# Mutations in a nanobody designed against a Paenibacillus larvae toxin-like protein

The starting design was a nanobody (VHH) that lay across several strands and an adjoining loop of a toxin-like protein from Paenibacillus larvae. All structures and binding changes described here were computed, and none was measured.

Target sequence: MKKFLKSICITMTLAVALSTTALASEAGPNLKATYENSEIERQQSSVEFGQIANTEGGISARSYETMATGESLIYKTPAVTPTLIGTGSTTPKNWKYSTTAQNGLFLFNGGWVGKAIGQKGLGTPGKSSSASSIIYTPGIWRSITNHSVAYSFRIFYAESAKNL

Starting nanobody: QVQLQESGGGLVQPGGSLRLSCAASGSVSDIVEMGWYRQAPGKQRELVAAIVEGIGTLYADSVKGRFTISRDNAKNTVYLQMNSLKPEDTAVYYCTAFLRSTTKFYWGQGTQVTVSS

Here is the predicted structure of the unmutated complex.
């Protein structure tokens, strides 16, 4: 189970990375929630990401805007036998943008071990949501969501996370 | 903050039906979960049914197939259709909402459901 769930998380991250093999060159600020050991420890429960040129000022006026917000939540239901719920969402800043979200719940055991994974949410276009749940057991838990936003043959990725 | 207004409780015979309603007002765009919890005298509070952004519906095993939760997003109202009621369904039913920004559950005042002859 642990190795399989870790493989699912690696596969999910790799599948998102494979979606970026269309190598569109995007300039400007891009908030990246990257999986590195030190990056994971700094949990960002809400991230802005993606980059699109603002052409409202004409062709010679260049400015850039972020395209979406990704968010992760985690909580226990208020019952004696709680359900642990992780949720994630990707909210586009423009109704034309397509988004994805996929949430998972992870338990710390010498490292983060995936225990539940939600269905991938799609917004084609629009907001996407994903959530996962499991019967709560005591421990150090984290909700992690992989996000994407796409428009005009460009796609951007981010991660958000929140500890219980 | 949200305010939750419950309605629809009452006394019903075994095998009967009731429909509970809970209207939310205030910071309704901030709601991640809405649902129903119940507490019978001398018993611990338990989940009955909930709608969770990204999952859909959750049900306690004891009510699956008998109860149906639904939501009218335009009215920010959740409904609990309770069919085939049994005496063990007798409890105070509480509407709840979980808000993203506060990460807290908010509670209605509760409505009594009594199933007896």
């Amino acid at each position: 189970m642990k190795k399989f769930l870790k493989s699912i998380c690696i596969t999910m991250t790799l599948a998102v990375a494979l979606s970026t093999t269309a190598l569109a060159s995007e300039a400007g600020p891009n908030l990246k929630a990257t999986y590195e050991n030190s990056e994971i420890e700094r949990q960002q429960s809400s991230v802005e990401f993606g980059q699109i040129a603002n052409t409202e000022g004409g062709i010679s006026a260049r400015s850039y805007e972020t395209m979406a917000t990704g968010e992760s939540l985690i909580y226990k239901t208020p019952a004696v036998t709680p359900t642990l719920i992780g949720t994630g969402s990707t909210t586009p800043k423009n109704w034309k943008y397509s988004t994805t979200a996929q949430n998972g719940l992870f338990l710390f055991n010498g490292g983060w071990v995936g225990k539940a994974i939600g269905q991938k949410g799609l917004g084609t276009p629009g907001k996407s949501s994903s959530a996962s749940s499991i019967i709560y057991t005591p421990g150090i838990w984290r909700s992690i969501t992989n996000h994407s936003v796409a428009y005009s043959f460009r796609i951007f990725y981010a991660e958000s996370a929140k500890n219980l | 903050q949200v305010q939750l207004q419950e309605s629809g409780g009452g006394l019903v015979q075994p095998g009967g039906s009731l429909r509970l309603s809970c209207a939310a007002s205030g910071s309704v765009s901030d709601i991640v979960e809405m649902g129903w919890y119940r507490q019978a005298p001398g018993k611990q509070r338990e989940l009955v049914a909930a709608i969770v952004e990204g999952i859909g519906t959750l049900y306690a095993d004891s009510v699956k197939g008998r109860f149906t939760i639904s939501r009218d997003n335009a009215k920010n109202t959740v409904y609990l259709q309770m069919n085939s009621l049994k005496p063990e369904d007798t409890a105070v039913y509480y509407c709840t909402a979980f808000l993203r920004s506060t990460t807290k559950f908010y509670w209605g005042q509760g409505t009594q459901v009594t199933v007896s002859s």

Numbering is sequential along each chain rather than by an antibody scheme, and residues belong to the nanobody unless assigned to the target.

In CDR1, Val32 rested on target Leu73, and Glu33 hydrogen-bonded to target Tyr75. In CDR3, Phe98 and Phe105 met the same tyrosine, and Arg100 formed a salt bridge with target Glu71. Phe105 and framework residues Tyr37, Arg45 and Trp107 gathered around target Pro78, while Gln44 touched target Val80. CDR2 reached target Ile85, Lys127, Ser129 and Ala131. This design served as the first lead.

## Ile55Val/Phe98Leu

Introduced into the starting design, Ile55Val/Phe98Leu produced a large loss in predicted binding. Ile55 in CDR2 had lain against target Ala131, and Phe98 in CDR3 against target Tyr75, but the mutant could not be placed reliably on the target. Both side chains became smaller, and an aromatic pairing was removed, although this mutant alone could not apportion the loss.

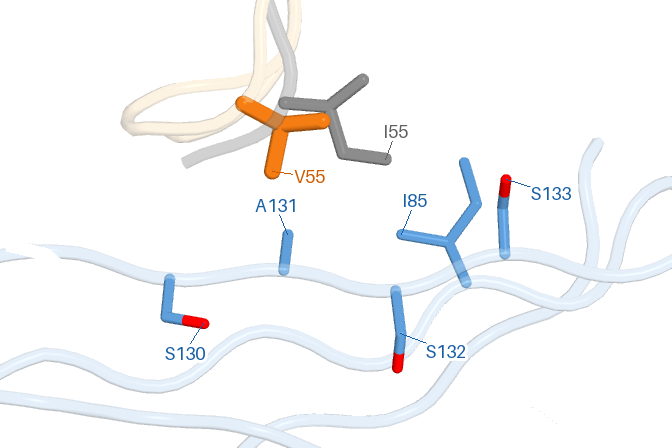
Ile55Val, with the mutant laid onto the earlier pose, showing the old side chain in gray, the new one in orange and target residues including Ile85 and Ala131 in blue. These views use one predicted model apiece and draw its polar contacts as dashes; a bond that most other predictions lack is treated as absent in the text.

## Ile55Val/Thr103Met

Against the target, Ile55Val/Thr103Met made for a better predicted binder than the starting design. Position 55 moved from target Ala131 to target Ser129. In CDR3, Thr103 had only grazed target Lys162, whereas the longer methionine also brushed target Leu73, Ile74 and Tyr75. Val52, Glu53 and Leu58 gained packing against target Ala131, Thr87 and Ile85, respectively. Glu53 lost its salt bridge to target Lys127 and hydrogen bond to target Ser129, and Gly54 lost its backbone hydrogen bond to target Ala131.

Broader packing may have outweighed these polar losses, but neither mutation could be credited alone. The result also cast suspicion on Phe98Leu in the preceding mutant. Ile55Val/Thr103Met became the current lead.

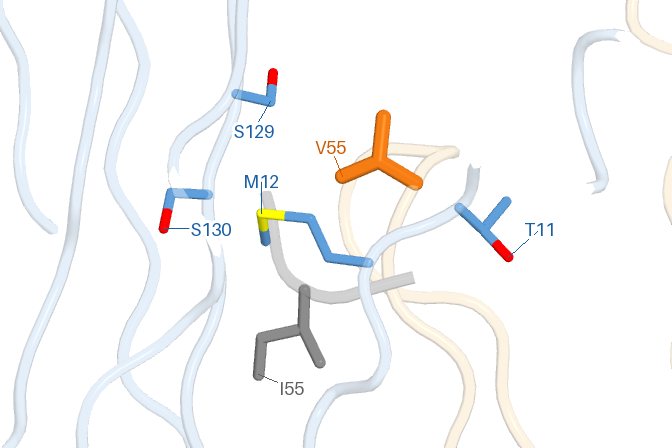
Ile55Val, with the old binder laid onto the new pose, beside target Thr11, Met12, Ser129 and Ser130.

## Val52Ala

The computed outcome for Val52Ala, compared with the current lead, was a large loss in binding. Val52 in CDR2 had bridged target Ile85 and Ala131, and no dependable pose emerged with alanine. A single methyl group was probably too short to cover this hydrophobic patch, and valine was retained.

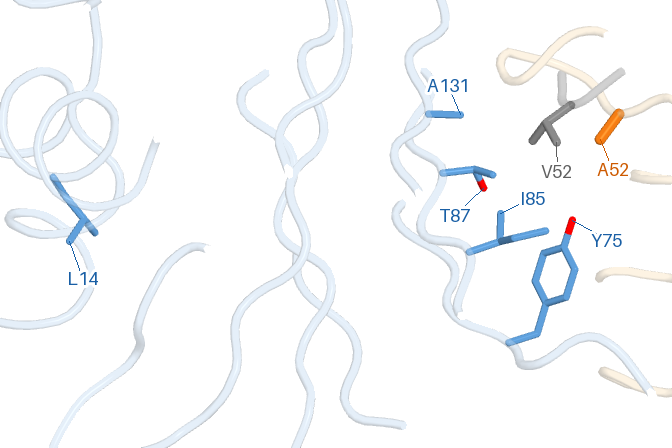
Val52Ala among target residues including Ile85, Thr87 and Ala131.

## Glu53Ser

For this nanobody, Glu53Ser was predicted to hinder binding severely. Even without its original salt bridge, Glu53 in CDR2 had lain along target Thr87 and Ser129. The mutant's placement was uncertain, but serine plausibly lacked the reach to span these small polar residues. The lead was unchanged.

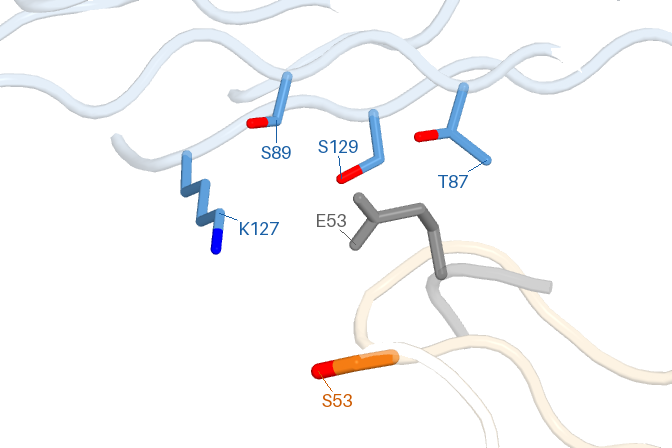
Glu53Ser with target Thr87, Ser89, Lys127 and Ser129.

## Glu33Leu

Carrying Glu33Leu, the nanobody was expected to attach far less firmly. Glu33 in CDR1 had both pressed against target Tyr75 and hydrogen-bonded to it, whereas the mutant had no well-defined bound position. Leucine offers bulk but no side-chain acceptor for a tyrosine hydroxyl, suggesting that the hydrogen bond mattered. Glutamate was kept.

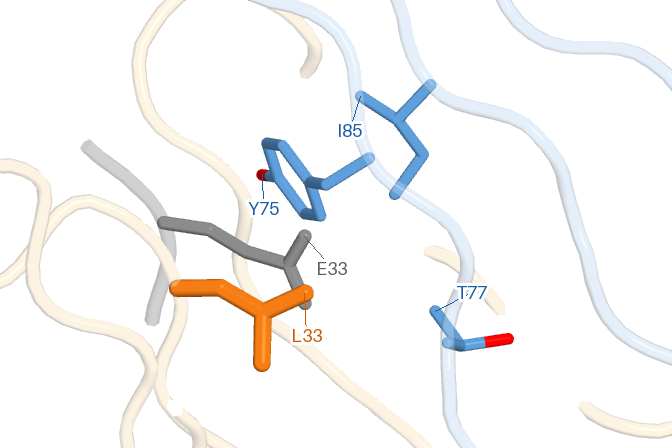
Glu33Leu with target Tyr75, Thr77 and Ile85.

## Thr57Lys/Leu58His

There was reason to expect that Thr57Lys/Leu58His made binding much weaker. Neither residue at CDR2 position 57 held a steady target contact. Leu58 had leaned on target Ile85, but histidine found no lasting partner. Val52 also lost its packing on target Ile85 and Ala131, as did Glu33 on target Tyr75. New contacts from Val55 to target Ala131 and Met103 to target Lys162 did not compensate. The more polar histidine may have unsettled the hydrophobic patch, although the lysine could have contributed. Both were dropped.

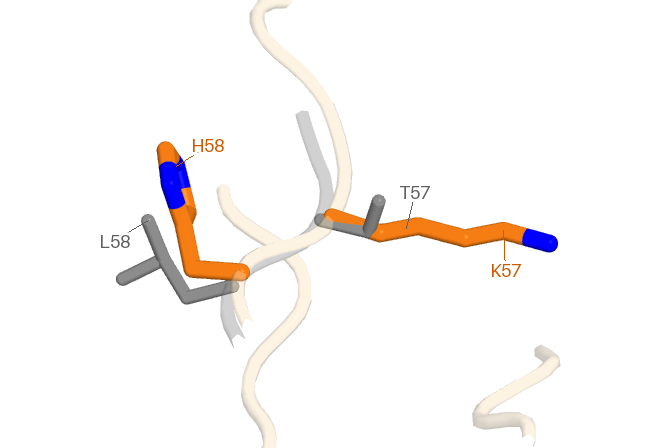
Thr57Lys/Leu58His, with the old binder laid onto the new pose and no target residue near enough to draw.

## Gly54Lys

Introduced into the current lead, Gly54Lys produced a large loss in modelled binding. Gly54 in CDR2 had no persistent target contact in the lead, and the mutant gave no trustworthy pose, so contacts did not explain the result. A long, positive side chain may have been unwelcome near target Lys127. The mutation was discarded.

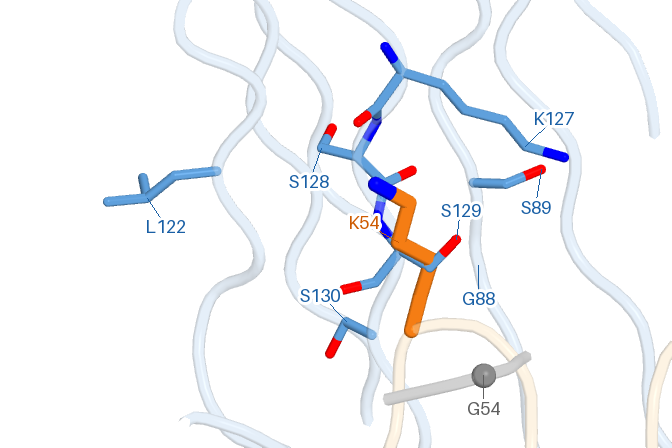
Gly54Lys laid onto the earlier pose, with target residues including Ser89, Lys127 and Ser129.

## Gly54Leu

Gly54Leu made for a much worse predicted binder and was not retained. Again, replacing a glycine without steady contacts left the complex poorly defined. Since leucine is uncharged, repulsion could not account for both results, and bulk or altered loop geometry was a possible shared cause.

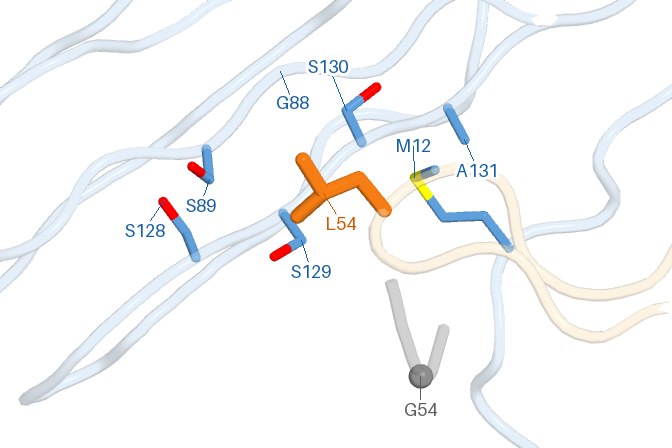
Gly54Leu laid onto the earlier pose, with target residues including Ser89, Ser129 and Ala131.

## Phe105Leu

Relative to the current lead, the predicted binding outcome for Phe105Leu was a large loss. The CDR3 ring had spanned target Tyr75, Thr77 and Pro78, and the mutant could not be positioned with confidence. In this background, the smaller aliphatic side chain apparently could not replace that broad contact. Phenylalanine stayed.

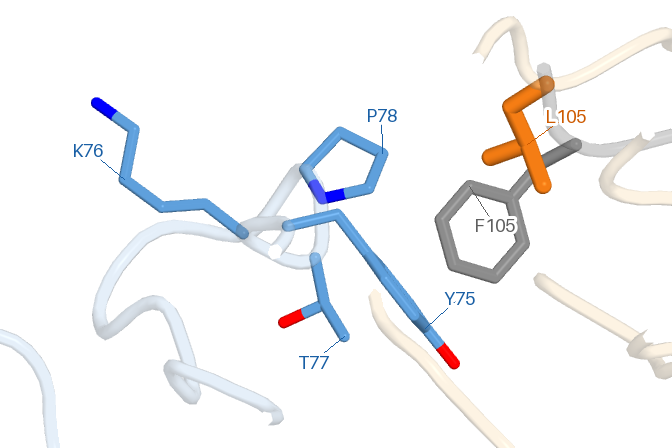
Phe105Leu with target Tyr75, Lys76, Thr77 and Pro78.

## Gly56Ser

For this nanobody, Gly56Ser helped predicted binding. Gly56 in CDR2 had made no steady contact, and serine only skimmed target Ala131. Elsewhere, Arg45 lost its hydrogen bond to the backbone of target Pro78. These changes hardly explained the gain, though serine may have restrained a flexible loop. Gly56Ser joined Ile55Val/Thr103Met in the current lead.

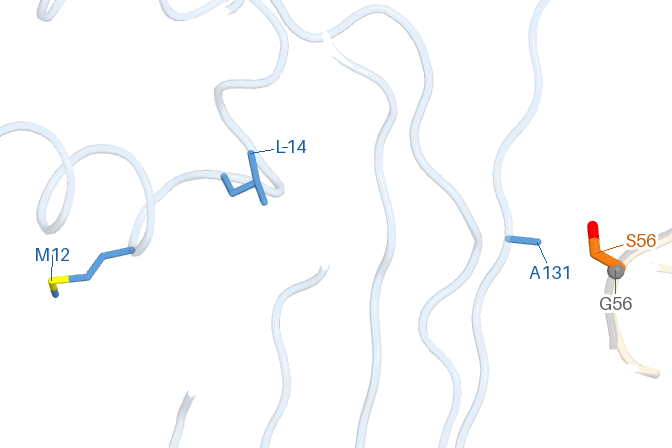
Gly56Ser with target Met12, Leu14 and Ala131.

## Leu58Ile

Carrying Leu58Ile, the nanobody was predicted to attach about as firmly as the current lead. In that lead, Leu58 of CDR2 touched target Ile85 and Ser133, and isoleucine preserved both contacts. The site seemed to accept either branching pattern in a hydrophobic side chain of this size. Leucine was kept.

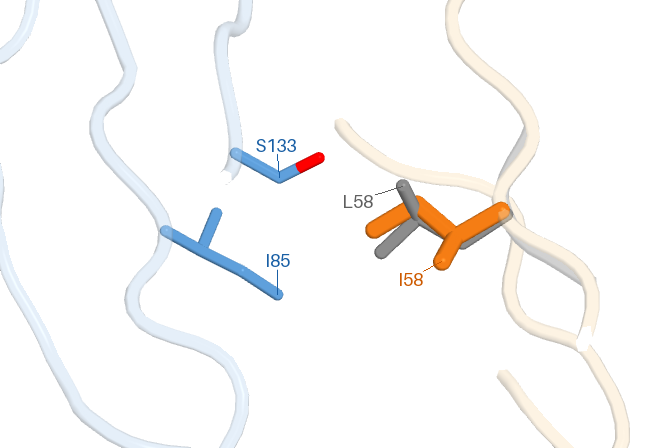
Leu58Ile with target Ile85 and Ser133.

## Phe105Leu

In the lead that now contained Ser56, Phe105Leu was expected to make binding neither appreciably stronger nor weaker. Leucine held on to target Pro78 but gave up target Tyr75 and Thr77, and the nanobody shifted. Val32 moved from target Leu73 to target Tyr75 and Ile85, while Glu33 left target Tyr75 and hydrogen-bonded to target Thr83. These replacements may have offset the missing ring. The lead was unchanged, but the contrast with the earlier Phe105Leu mutant showed how much an outcome could depend on background.

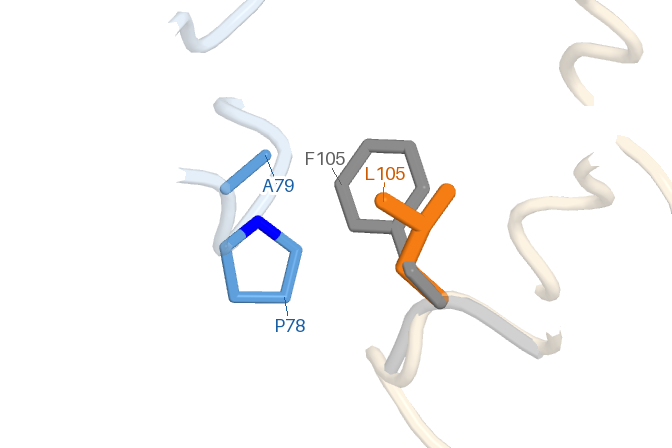
Phe105Leu, with the old binder laid onto the new pose, beside target Pro78 and Ala79.

## Gly54Asp

Introduced into the current lead, Gly54Asp produced a gain in computed binding. Like glycine, aspartate had no stable target contact, although neighbouring Val55 gained packing on target Ser130. The benefit therefore appeared indirect. Aspartate is compact and often suits turns, and its charge might have complemented target Lys127 at a distance. Lysine and leucine had been tested before Ser56 was present, however, which limited the comparison. Gly54Asp was carried into the lead.

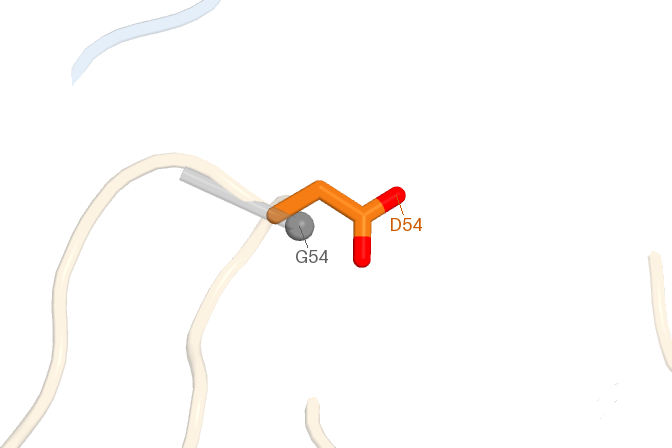
Gly54Asp, with no target residue close enough to be shown.

## Phe105Asn

Against the target, Phe105Asn made for a far worse predicted binder. Of the ring's partners, asparagine retained only target Pro78. The pose shifted, taking Val32 from target Leu73 to target Ile85, and Glu33 from target Tyr75 to packing against target Thr83 and Ile85. A small polar amide probably suited the proline less well than leucine had, and this time Val32 did not take over contact with target Tyr75. The lead stood.

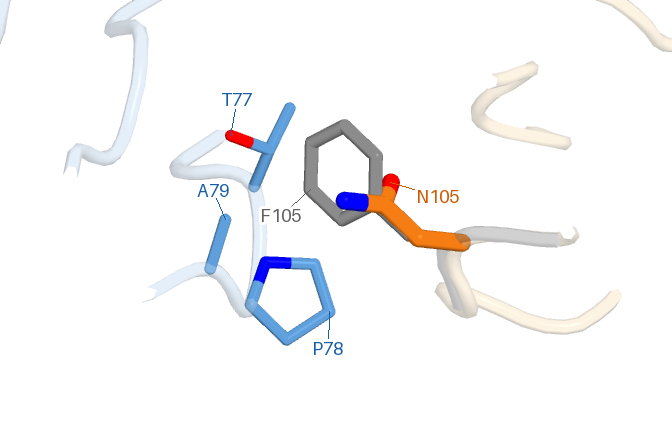
Phe105Asn, with the old binder laid onto the new pose, beside target Thr77, Pro78 and Ala79.

## Phe105Arg

The modelled outcome for Phe105Arg, compared with the current lead, was a large loss in binding. Arginine hydrogen-bonded to target Thr77 and the backbone of target Pro78, and lay against target Pro78 and Ala79, but missed target Tyr75. As the nanobody moved, Val32 exchanged target Leu73 for target Ile85, and Glu33 transferred its hydrogen bond and packing from target Tyr75 to target Thr83. The added polar bonds apparently did not repay the lost contacts with the tyrosine, and the mutation was not adopted.

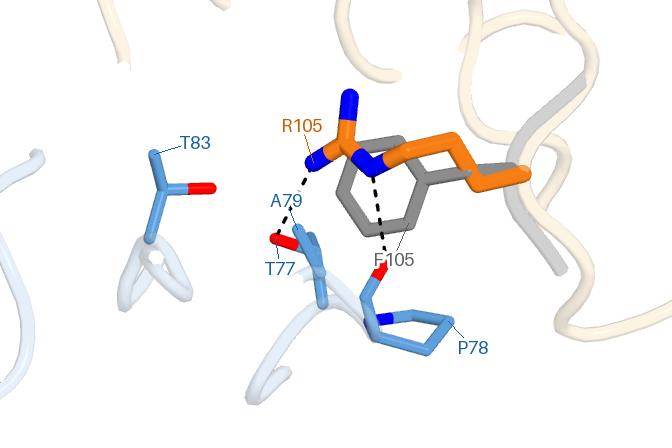
Phe105Arg, with the old binder laid onto the new pose, beside target Thr77, Pro78, Ala79 and Thr83.

## The resulting design and the target's preferences

The best design overall carried Gly54Asp/Ile55Val/Gly56Ser/Thr103Met. Its interface was modelled with confidence, and it was predicted to bind far better than the starting nanobody.

Final nanobody: QVQLQESGGGLVQPGGSLRLSCAASGSVSDIVEMGWYRQAPGKQRELVAAIVEDVSTLYADSVKGRFTISRDNAKNTVYLQMNSLKPEDTAVYYCTAFLRSTMKFYWGQGTQVTVSS

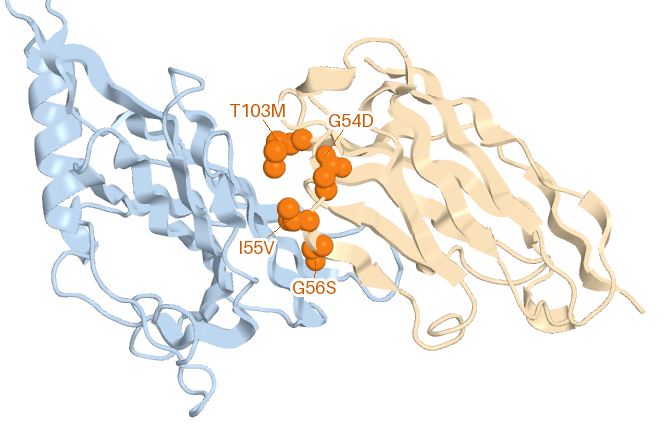
The whole final complex, with the target in pale blue, the nanobody in pale orange and side chains that differ from the start as orange spheres.

The predictions favored surrounding target Tyr75 with a hydrogen-bond acceptor at position 33 and aromatic rings at 105 and probably 98, the last never having been mutated alone. Phe105 also joined Tyr37 and Trp107 around target Pro78. Val32 on target Leu73, Gln44 on target Val80 and the Arg100 salt bridge to target Glu71 remained in the final interface but were not tested.

In CDR2, the predictions favored valine at 52 and leucine or isoleucine at 58 against target Ile85, with the long glutamate at 53 reaching target Thr87 and Ser129. Aspartate at 54 and serine at 56 helped despite little direct contact, while Val55 and Met103 were supported only as a pair. The predictions argued against shortening residues 52 or 53, placing leucine at 33, placing lysine or leucine at 54, and combining Lys57 with His58. At 105, asparagine and arginine were strongly disfavored and leucine was at best neutral, leaving phenylalanine as the preferred side chain.